Side-chain replacements in a nanobody modelled against a cobalamin adenosyltransferase-like protein

The target, a cobalamin adenosyltransferase-like domain-containing protein from Thermoproteaceae, has the sequence: MPVVSKPCIYAGTCPGDLGDTEVLWFGRQLCVSKASGIIKVFGALETALSYINAAAVLCRRQRKCLMRAYWSLFYLGFYLSTGAEKYYTKSVSMLQKAVRCVYPMLSDTPLGWLICLDRCCATINNARVWVRWVERRLAAVEEGREAIFVLNHLGSLLFELMRTRHHAVKTASGYTVVKPQKAHPPPVWLNEENTTASPS

The starting nanobody (VHH) has the sequence: DVQLVESGGGLVQPGGSLRLSCAASESIAGIIAMAWYRQGPGEQRELVAVIMNDGDTNYADSVKGRFTISRDNAKNMVYLLMSNLRPEDTAVYYCNRINAGPWGQGTQVTVSS

The two are predicted to dock like this:
Amino acid sequence: MPVVSKPCIYAGTCPGDLGDTEVLWFGRQLCVSKASGIIKVFGALETALSYINAAAVLCRRQRKCLMRAYWSLFYLGFYLSTGAEKYYTKSVSMLQKAVRCVYPMLSDTPLGWLICLDRCCATINNARVWVRWVERRLAAVEEGREAIFVLNHLGSLLFELMRTRHHAVKTASGYTVVKPQKAHPPPVWLNEENTTASPS
Amino acid sequence: DVQLVESGGGLVQPGGSLRLSCAASESIAGIIAMAWYRQGPGEQRELVAVIMNDGDTNYADSVKGRFTISRDNAKNMVYLLMSNLRPEDTAVYYCNRINAGPWGQGTQVTVSS
């Protein structure tokens, strides 16, 4: 019996012999250059997921929030692969849960150039940088630009999580060192909203 | 690393039904998404259906309402029940993970009057 193998030109199954690879993009199984914008999007996405996961392992207090961010980004990847709107909806839902998780931890310290002073903070920052790279790579391709909404918010959320850790902020007079405590209680106005909703 | 063997294809008349099976060489319980794809003559391989490890499913518009994907993690099996088959469903059908691994040989489905 002759040995039958699938040629690269059929099915797009090029096992990388010529610098090509297969990728599922909006429901289509493509054979593309490894240097293509689509591969760069998924490469950056996988790296960002890896760093969020590493941060969740290191950051006990932030772990729940980080895993919500992880699943938000994960489902975003499934949306880009399948084109299925339900995965975009799941991504946004997890993003909303991640935002609600971070809200009680928000810091009152001044915003500015932040230098991480613990490993958790630094690892979250690595995830943040790679989320921004996903955003940049995605902006360069034709489909899926609505995913930038999620990426923008994930980037901001990861930055806020960094501010809940030991860090320094650069000021004109030098550095201000911050070592935040656990999450703050909710702002008083959230509780007062419930007391002012008399007719409901 | 996961090897996949597709079966259950054949020749069927329009309106007919077939059940495709996909046997995995390793546990699929930890694989978040399994999928069926198809490739018609001279066409690009395309996604047909997805099933998540929690049972959630998604279908290409062309097969929605006619095809049902299912998975049995205990048996390491993924299935595609195809109903009300049409000539345009003629293709080689493959199962795989999403963006991972080599392809199996596939199983031929031919819908002809």
């Amino acid at each position: 019996m002759p040995v039958v193998s699938k040629p690269c030109i059929y099915a797009g199954t090029c096992p990388g012999d010529l610098g090509d690879t297969e990728v599922l993009w909006f429901g289509r199984q493509l054979c593309v250059s490894k240097a293509s914008g689509i591969i760069k999007v998924f490469g950056a996405l996988e790296t960002a997921l890896s760093y969020i996961n590493a941060a969740a392992v290191l950051c006990r207090r932030q772990r729940k929030c980080l895993m919500r961010a992880y699943w938000s980004l994960f489902y975003l990847g499934f949306y880009l692969s399948t084109g299925a709107e339900k995965y975009y909806t799941k991504s946004v839902s997890m993003l909303q849960k991640a935002v609600r998780c971070v809200y009680p931890m928000l810091s009152d310290t001044p915003l500015g150039w932040l230098i991480c002073l613990d490993r958790c903070c630094a690892t979250i920052n690595n995830a943040r940088v790679w989320v921004r790279w996903v955003e940049r790579r995605l902006a360069a391709v034709e489909e899926g630009r609505e995913a930038i909404f999620v990426l923008n918010h994930l980037g901001s959320l990861l930055f806020e999580l960094m501010r809940t850790r030991h860090h320094a902020v650069k000021t004109a007079s030098g550095y201000t060192v911050v070592k935040p405590q656990k999450a703050h209680p909710p702002p008083v106005w959230l509780n007062e909203e419930n007391t002012t909703a008399s007719p409901s | 690393d996961v090897q996949l063997v597709e079966s259950g294809g054949g020749l069927v008349q329009p309106g007919g039904s077939l059940r495709l099976s996909c046997a995995a060489s390793e546990s699929i319980a930890g694989i978040i998404a399994m999928a069926w794809y198809r490739q018609g003559p001279g066409e690009q391989r395309e996604l047909v259906a997805v099933i998540m490890n929690d049972g959630d499913t998604n279908y290409a518009d062309s097969v929605k309402g006619r095809f049902t994907i299912s998975r049995d993690n205990a048996k390491n099996m993924v299935y595609l029940l195809m109903s009300n088959l049409r000539p345009e469903d003629t293709a080689v059908y493959y199962c795989n993970r999403i963006n991972a691994g080599p392809w199996g040989q596939g199983t031929q489905v031919t819908v002809s009057s």

Residues are numbered sequentially along each chain, without an antibody numbering scheme. All structures and binding changes described here are computed, and none is measured in the laboratory.

The site on the target combines a helical surface, which includes Phe74, Phe78, Ser81, Thr82, Lys86, Tyr87 and Lys90, with a neighbouring stretch of strand and loop from Glu22 to Gln29. The nanobody's CDR1 and CDR2 face the helices, its framework lies against the strands, and CDR3 reaches both. Each step modifies the best design so far, called the baseline, and is compared with it. All replacements are in the nanobody.

Step 1. I32F+N99Q+G101R alters CDR1 and CDR3. Ile32 packs against the target's Trp71, Phe74 and Phe78, while Gly101 makes no lasting contact. Asn99 rests on the target's Leu24 and hydrogen-bonds to its backbone and to Ser81. The variant is predicted to bind more tightly and becomes the baseline. Phe32 now lies against Phe74, Tyr75 and Phe78, Gln99 keeps both hydrogen bonds, and Arg101 reaches the target's Pro15. An aromatic ring plausibly suits this aromatic patch, but the gain cannot be assigned to any one of the three replacements.

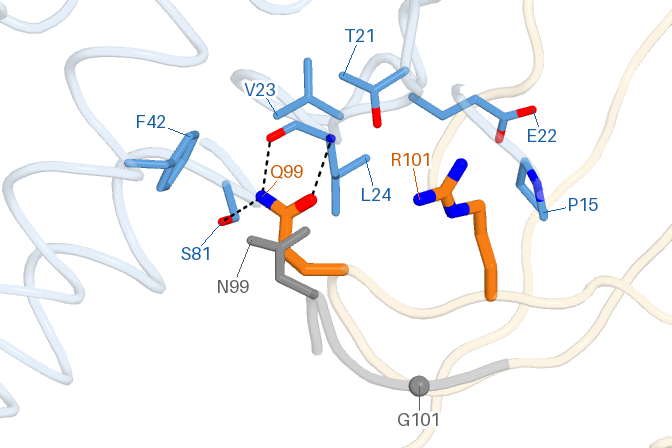
N99Q and G101R near target Pro15, Glu22, Leu24 and Ser81, with old side chains in gray, new ones in orange and target residues in blue. These views use one predicted model apiece and draw its polar contacts as dashes; only those that persist from model to model count as bonds in the text.

Step 2. F32K+Q99N+R101G puts lysine in place of the ring that touches the target's Phe74, Tyr75 and Phe78. It also restores the starting residues at position 99, which bonds to Leu24 and Ser81, and position 101, which touches Pro15. The modelled interface deteriorates sharply, and the baseline stands. No reliable binding arrangement emerges. Because this variant differs from the starting nanobody only by Lys32, the likeliest cause is a charge placed against a hydrophobic surface.

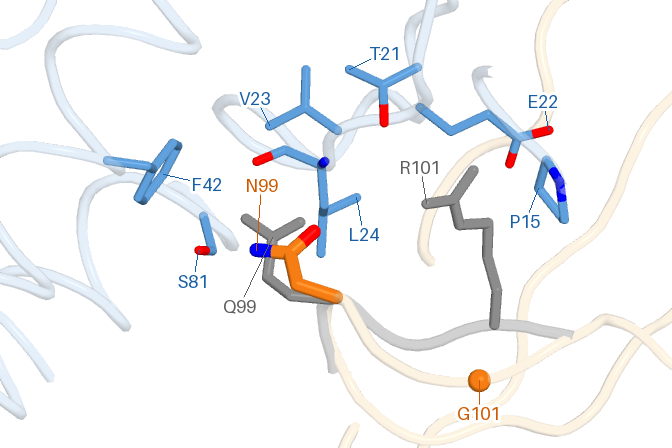
Q99N and R101G laid onto the baseline pose, near target Pro15, Glu22, Leu24 and Ser81.

Step 3. Q99M replaces the CDR3 amide that hydrogen-bonds to the target's Leu24 backbone and Ser81. The variant is predicted to bind far more weakly and is not retained. Its position on the target is too uncertain for contacts to be assigned. Methionine is similar to glutamine in length but cannot make the same hydrogen bonds, which suggests that filling the space is not enough.

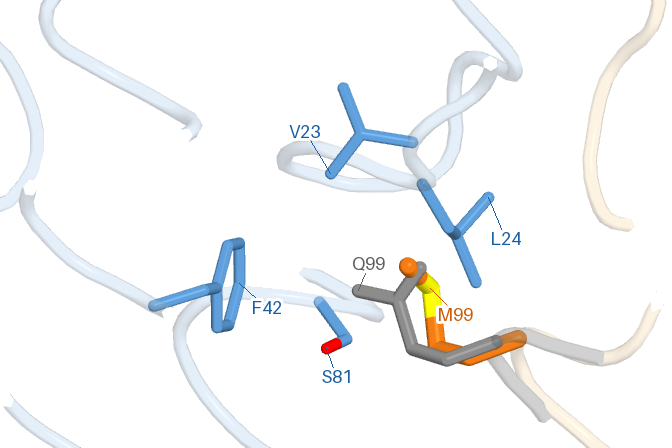
Q99M laid onto the baseline pose, with target Val23, Leu24, Phe42 and Ser81.

Step 4. Q99Y places an aromatic ring at the same position, where glutamine bridges the target's Leu24 and Ser81. This replacement is predicted to be strongly deleterious, leaving the baseline unchanged. The complex has no well-defined geometry. Tyrosine can hydrogen-bond, but its hydroxyl sits at the end of a large, rigid ring and probably cannot stand in for a compact amide.

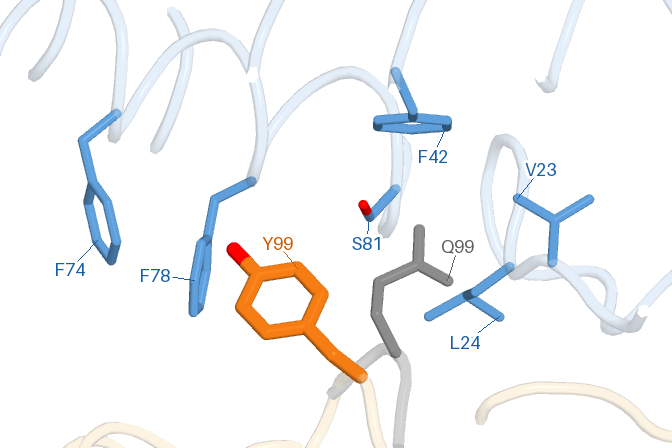
Q99Y laid onto the baseline pose, among target Leu24, Phe42, Phe74, Phe78 and Ser81.

Step 5. M52Y+D56Y+Q99M combines two CDR2 replacements with methionine in CDR3. Met52 packs against the target's Phe78 and Tyr87, Asp56 forms salt bridges with Lys86 and Lys90, and Gln99 bonds to Leu24 and Ser81. Predicted binding is much weaker, and the variant is set aside. It cannot be placed on the target with confidence. Q99M alone has a comparable effect in step 3, so this result says little about either tyrosine.

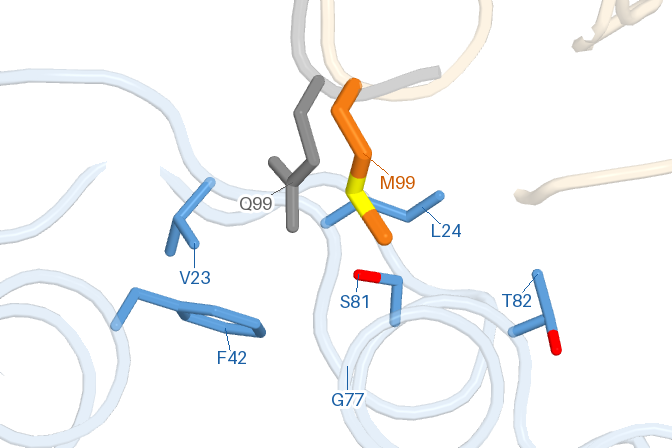
Q99M from the step 5 variant, laid onto the baseline pose beside target Leu24, Phe42, Ser81 and Thr82.

Step 6. I98K changes the CDR3 residue that packs against both Leu24 on the target's strand and Phe78 on its helix. The modelled interface deteriorates severely, so Ile98 stays. No dependable docking is found. Lysine would bring a charged group between two nonpolar side chains, where the cost of shedding water is unlikely to be repaid.

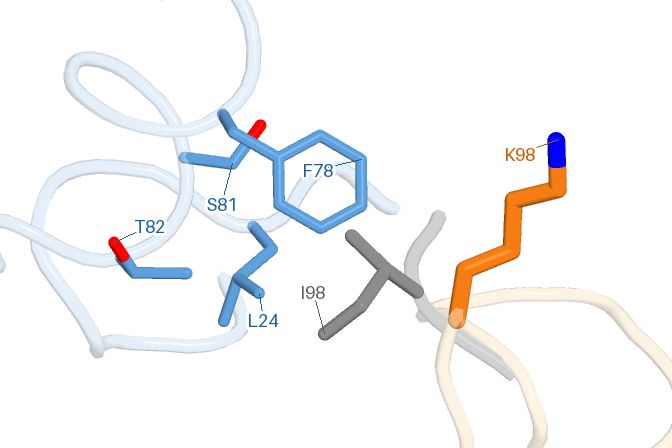
I98K laid onto the baseline pose, with target Leu24, Phe78, Ser81 and Thr82.

Step 7. A33Y enlarges a CDR1 residue whose methyl group touches the target's Phe78. The variant is predicted to bind much more weakly and is discarded. Its orientation on the target is unresolved. Since alanine already reaches Phe78, there is probably no room for a ring, even on a surface that is itself aromatic.

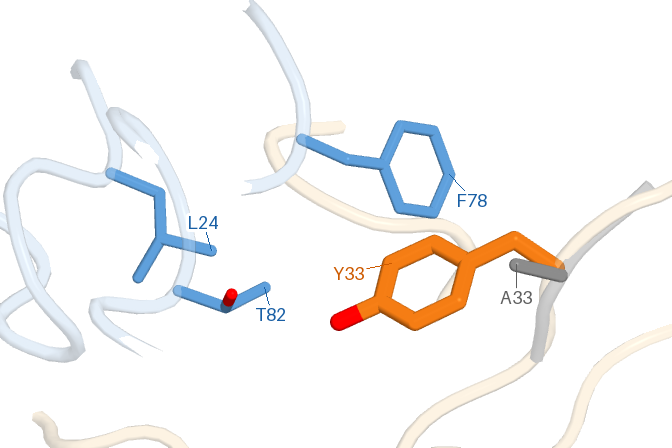
A33Y laid onto the baseline pose, near target Leu24, Phe78 and Thr82.

Step 8. F32W substitutes a larger ring system for the phenylalanine lying against the target's Phe74, Tyr75 and Phe78. The replacement is predicted to be deleterious, though less so than those in steps 2 to 7, and Phe32 is kept. Trp32 still meets Phe74 and Phe78 but loses Tyr75. The bulkier indole apparently matches the shape of this patch less well.

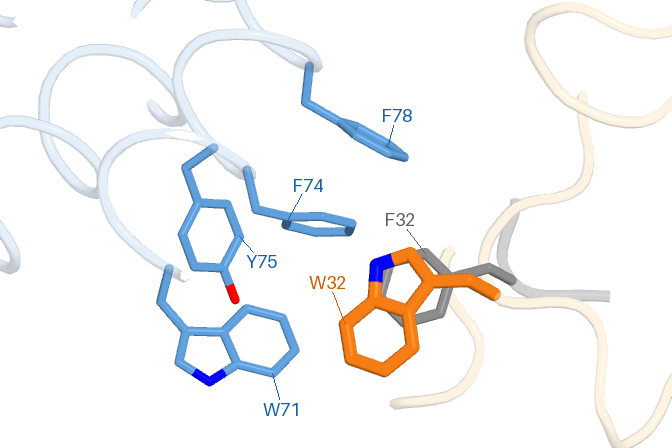
F32W beside target Trp71, Phe74, Tyr75 and Phe78.

Step 9. M52L+D56Y+R101Q changes the residues that contact the target's Phe78 and Tyr87 (Met52), Lys86 and Lys90 (Asp56), and Pro15 (Arg101). The modelled interface deteriorates greatly, and the baseline is unchanged. No credible arrangement of the complex results. Loss of the Asp56 salt bridges is a plausible cause, although this step alone cannot separate the three replacements.

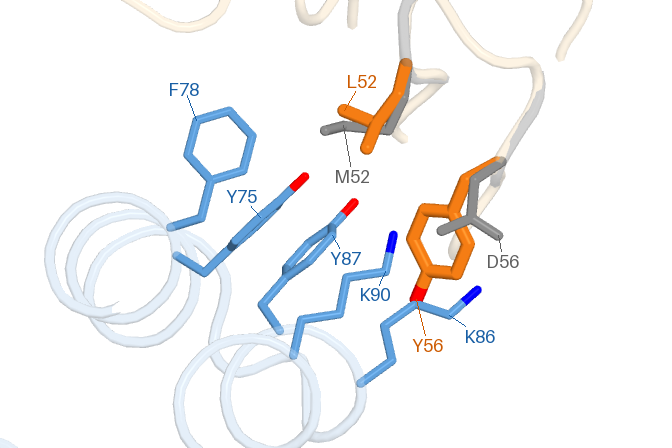
D56Y and M52L laid onto the baseline pose, with target Phe78, Lys86, Tyr87 and Lys90.

Step 10. N58S shortens a CDR2 side chain that rests against the target's Lys86. The replacement is predicted to be beneficial and joins the baseline. Ser58 keeps the Lys86 contact, and now also packs against Tyr87 and hydrogen-bonds to it. The smaller residue seems to position its polar group better for this tyrosine.

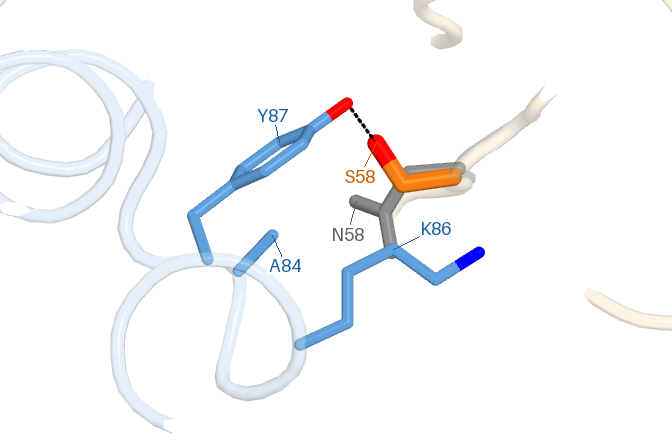
N58S with target Ala84, Lys86 and Tyr87.

Step 11. V50I+S58T+Q99F enlarges three side chains. Val50 only grazes the target's Thr82 and Tyr87, Ser58 touches Lys86 and bonds to Tyr87, and Gln99 bonds to Leu24 and Ser81. The variant is predicted to bind far more weakly and is not carried forward. Its contacts cannot be established. Phe99 lacks the amide, as do the variants in steps 3 and 4, and may account for the loss, so the effects of Ile50 and Thr58 remain unknown.

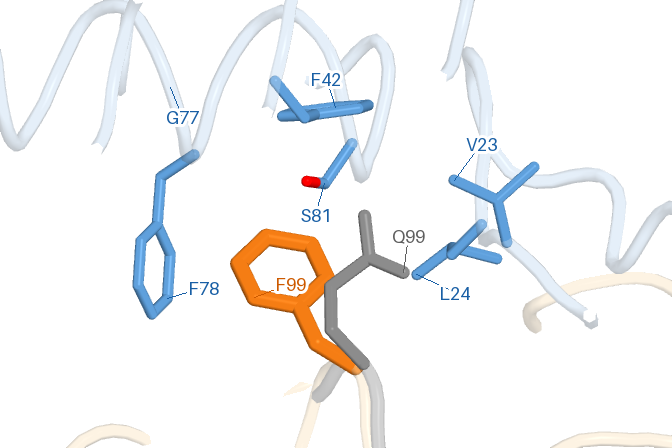
Q99F from the step 11 variant, laid onto the baseline pose near target Leu24, Phe42, Phe78 and Ser81.

Step 12. M52V+S58D+Q99F alters the packing of Met52 against the target's Phe78 and Tyr87, the bond from Ser58 to Tyr87, and the bonds from Gln99 to Leu24 and Ser81. Together the replacements are predicted to be strongly deleterious, and none is retained. The binding geometry is again indeterminate. Phe99 is the suspect shared with step 11, which prevents a separate judgement of Val52 or Asp58.

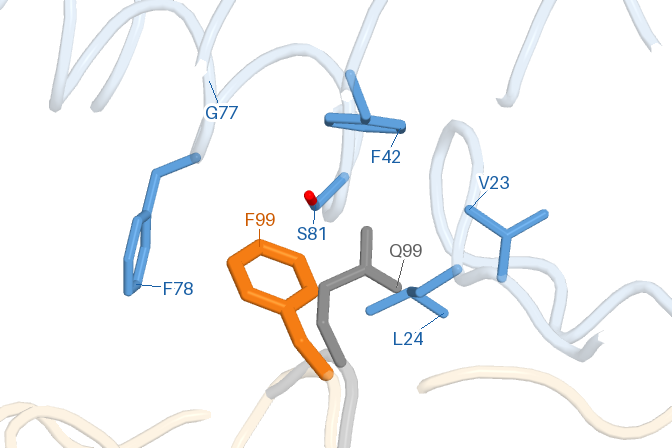
Q99F from the step 12 variant, laid onto the baseline pose near target Val23, Leu24, Gly77 and Ser81.

Step 13. M52L exchanges the flexible CDR2 side chain that lies against the target's Phe78 and Tyr87 for a branched one. The modelled interface improves, and Leu52 enters the baseline. It touches the same two residues, so the contacts do not explain the gain, though a less flexible side chain may fit more snugly. The result suggests that the loss in step 9 comes from D56Y, R101Q or both.

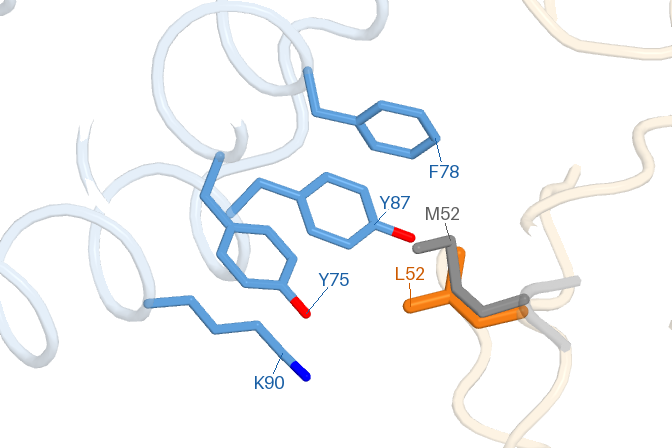
M52L with target Tyr75, Phe78, Tyr87 and Lys90.

Step 14. D56W replaces the CDR2 carboxylate that forms salt bridges with the target's Lys86 and Lys90. The variant is predicted to bind far more weakly, so Asp56 remains. No trustworthy model of the complex is obtained. Tryptophan removes the negative charge and adds bulk, and either could disturb the pairing with the lysines. Both variants carrying Tyr56 fit this reading.

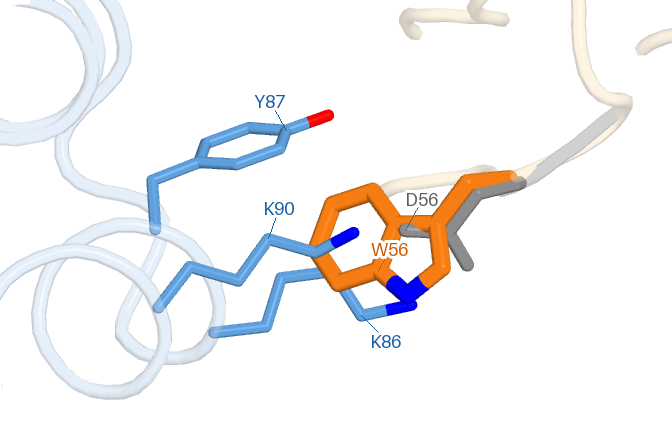
D56W laid onto the baseline pose, facing target Lys86, Tyr87 and Lys90.

Step 15. I31V trims a CDR1 residue that has no persistent contact with the target. The replacement is predicted to be neutral, and the baseline keeps Ile31. Val31 likewise makes no steady contact, which probably explains why losing one carbon matters so little.

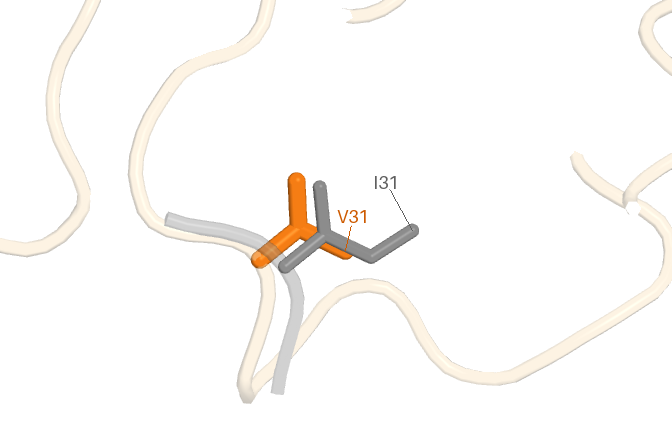
I31V, with no target residue close enough to be drawn.

The best design overall is that of step 13, which carries I32F+M52L+N58S+N99Q+G101R. It is predicted to bind far more tightly than the starting nanobody, although confidence in its modelled interface is only moderate. Its sequence is: DVQLVESGGGLVQPGGSLRLSCAASESIAGIFAMAWYRQGPGEQRELVAVILNDGDTSYADSVKGRFTISRDNAKNMVYLLMSNLRPEDTAVYYCNRIQARPWGQGTQVTVSS

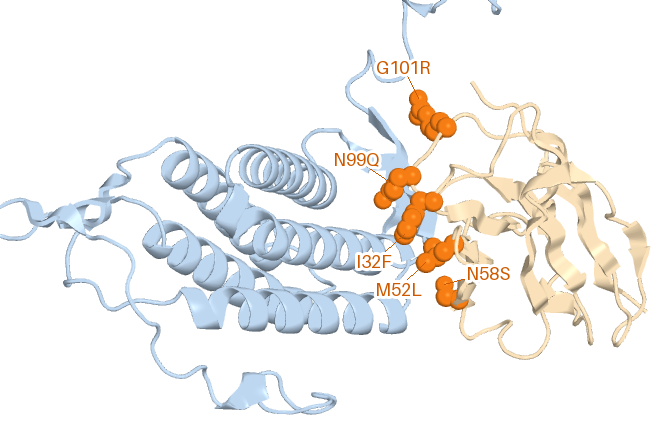
The final complex, with the target in pale blue, the nanobody in pale orange and the side chains that differ from the start as orange spheres.

Against this target, the predictions favor closely fitted nonpolar side chains around its Phe78. These are phenylalanine at nanobody position 32, which also meets Phe74 and Tyr75, a small alanine at 33, leucine at 52, which also meets Tyr87, and isoleucine at 98, which also meets Leu24. At the polar positions they favor an amide at 99 to bond to the Leu24 backbone and Ser81, aspartate at 56 to pair with Lys86 and Lys90, and serine at 58 to bond to Tyr87.

Arg101 packs against the target's Glu22 in the final model, but its contribution is never isolated. The nanobody's framework residues Tyr37, Gln44, Arg45, Leu47 and Trp103 support the strand side of the site and are not varied. The predictions argue against lysine at 32 or 98, tryptophan at 32, a bulky ring at 33 or 56, and methionine or an aromatic residue at 99.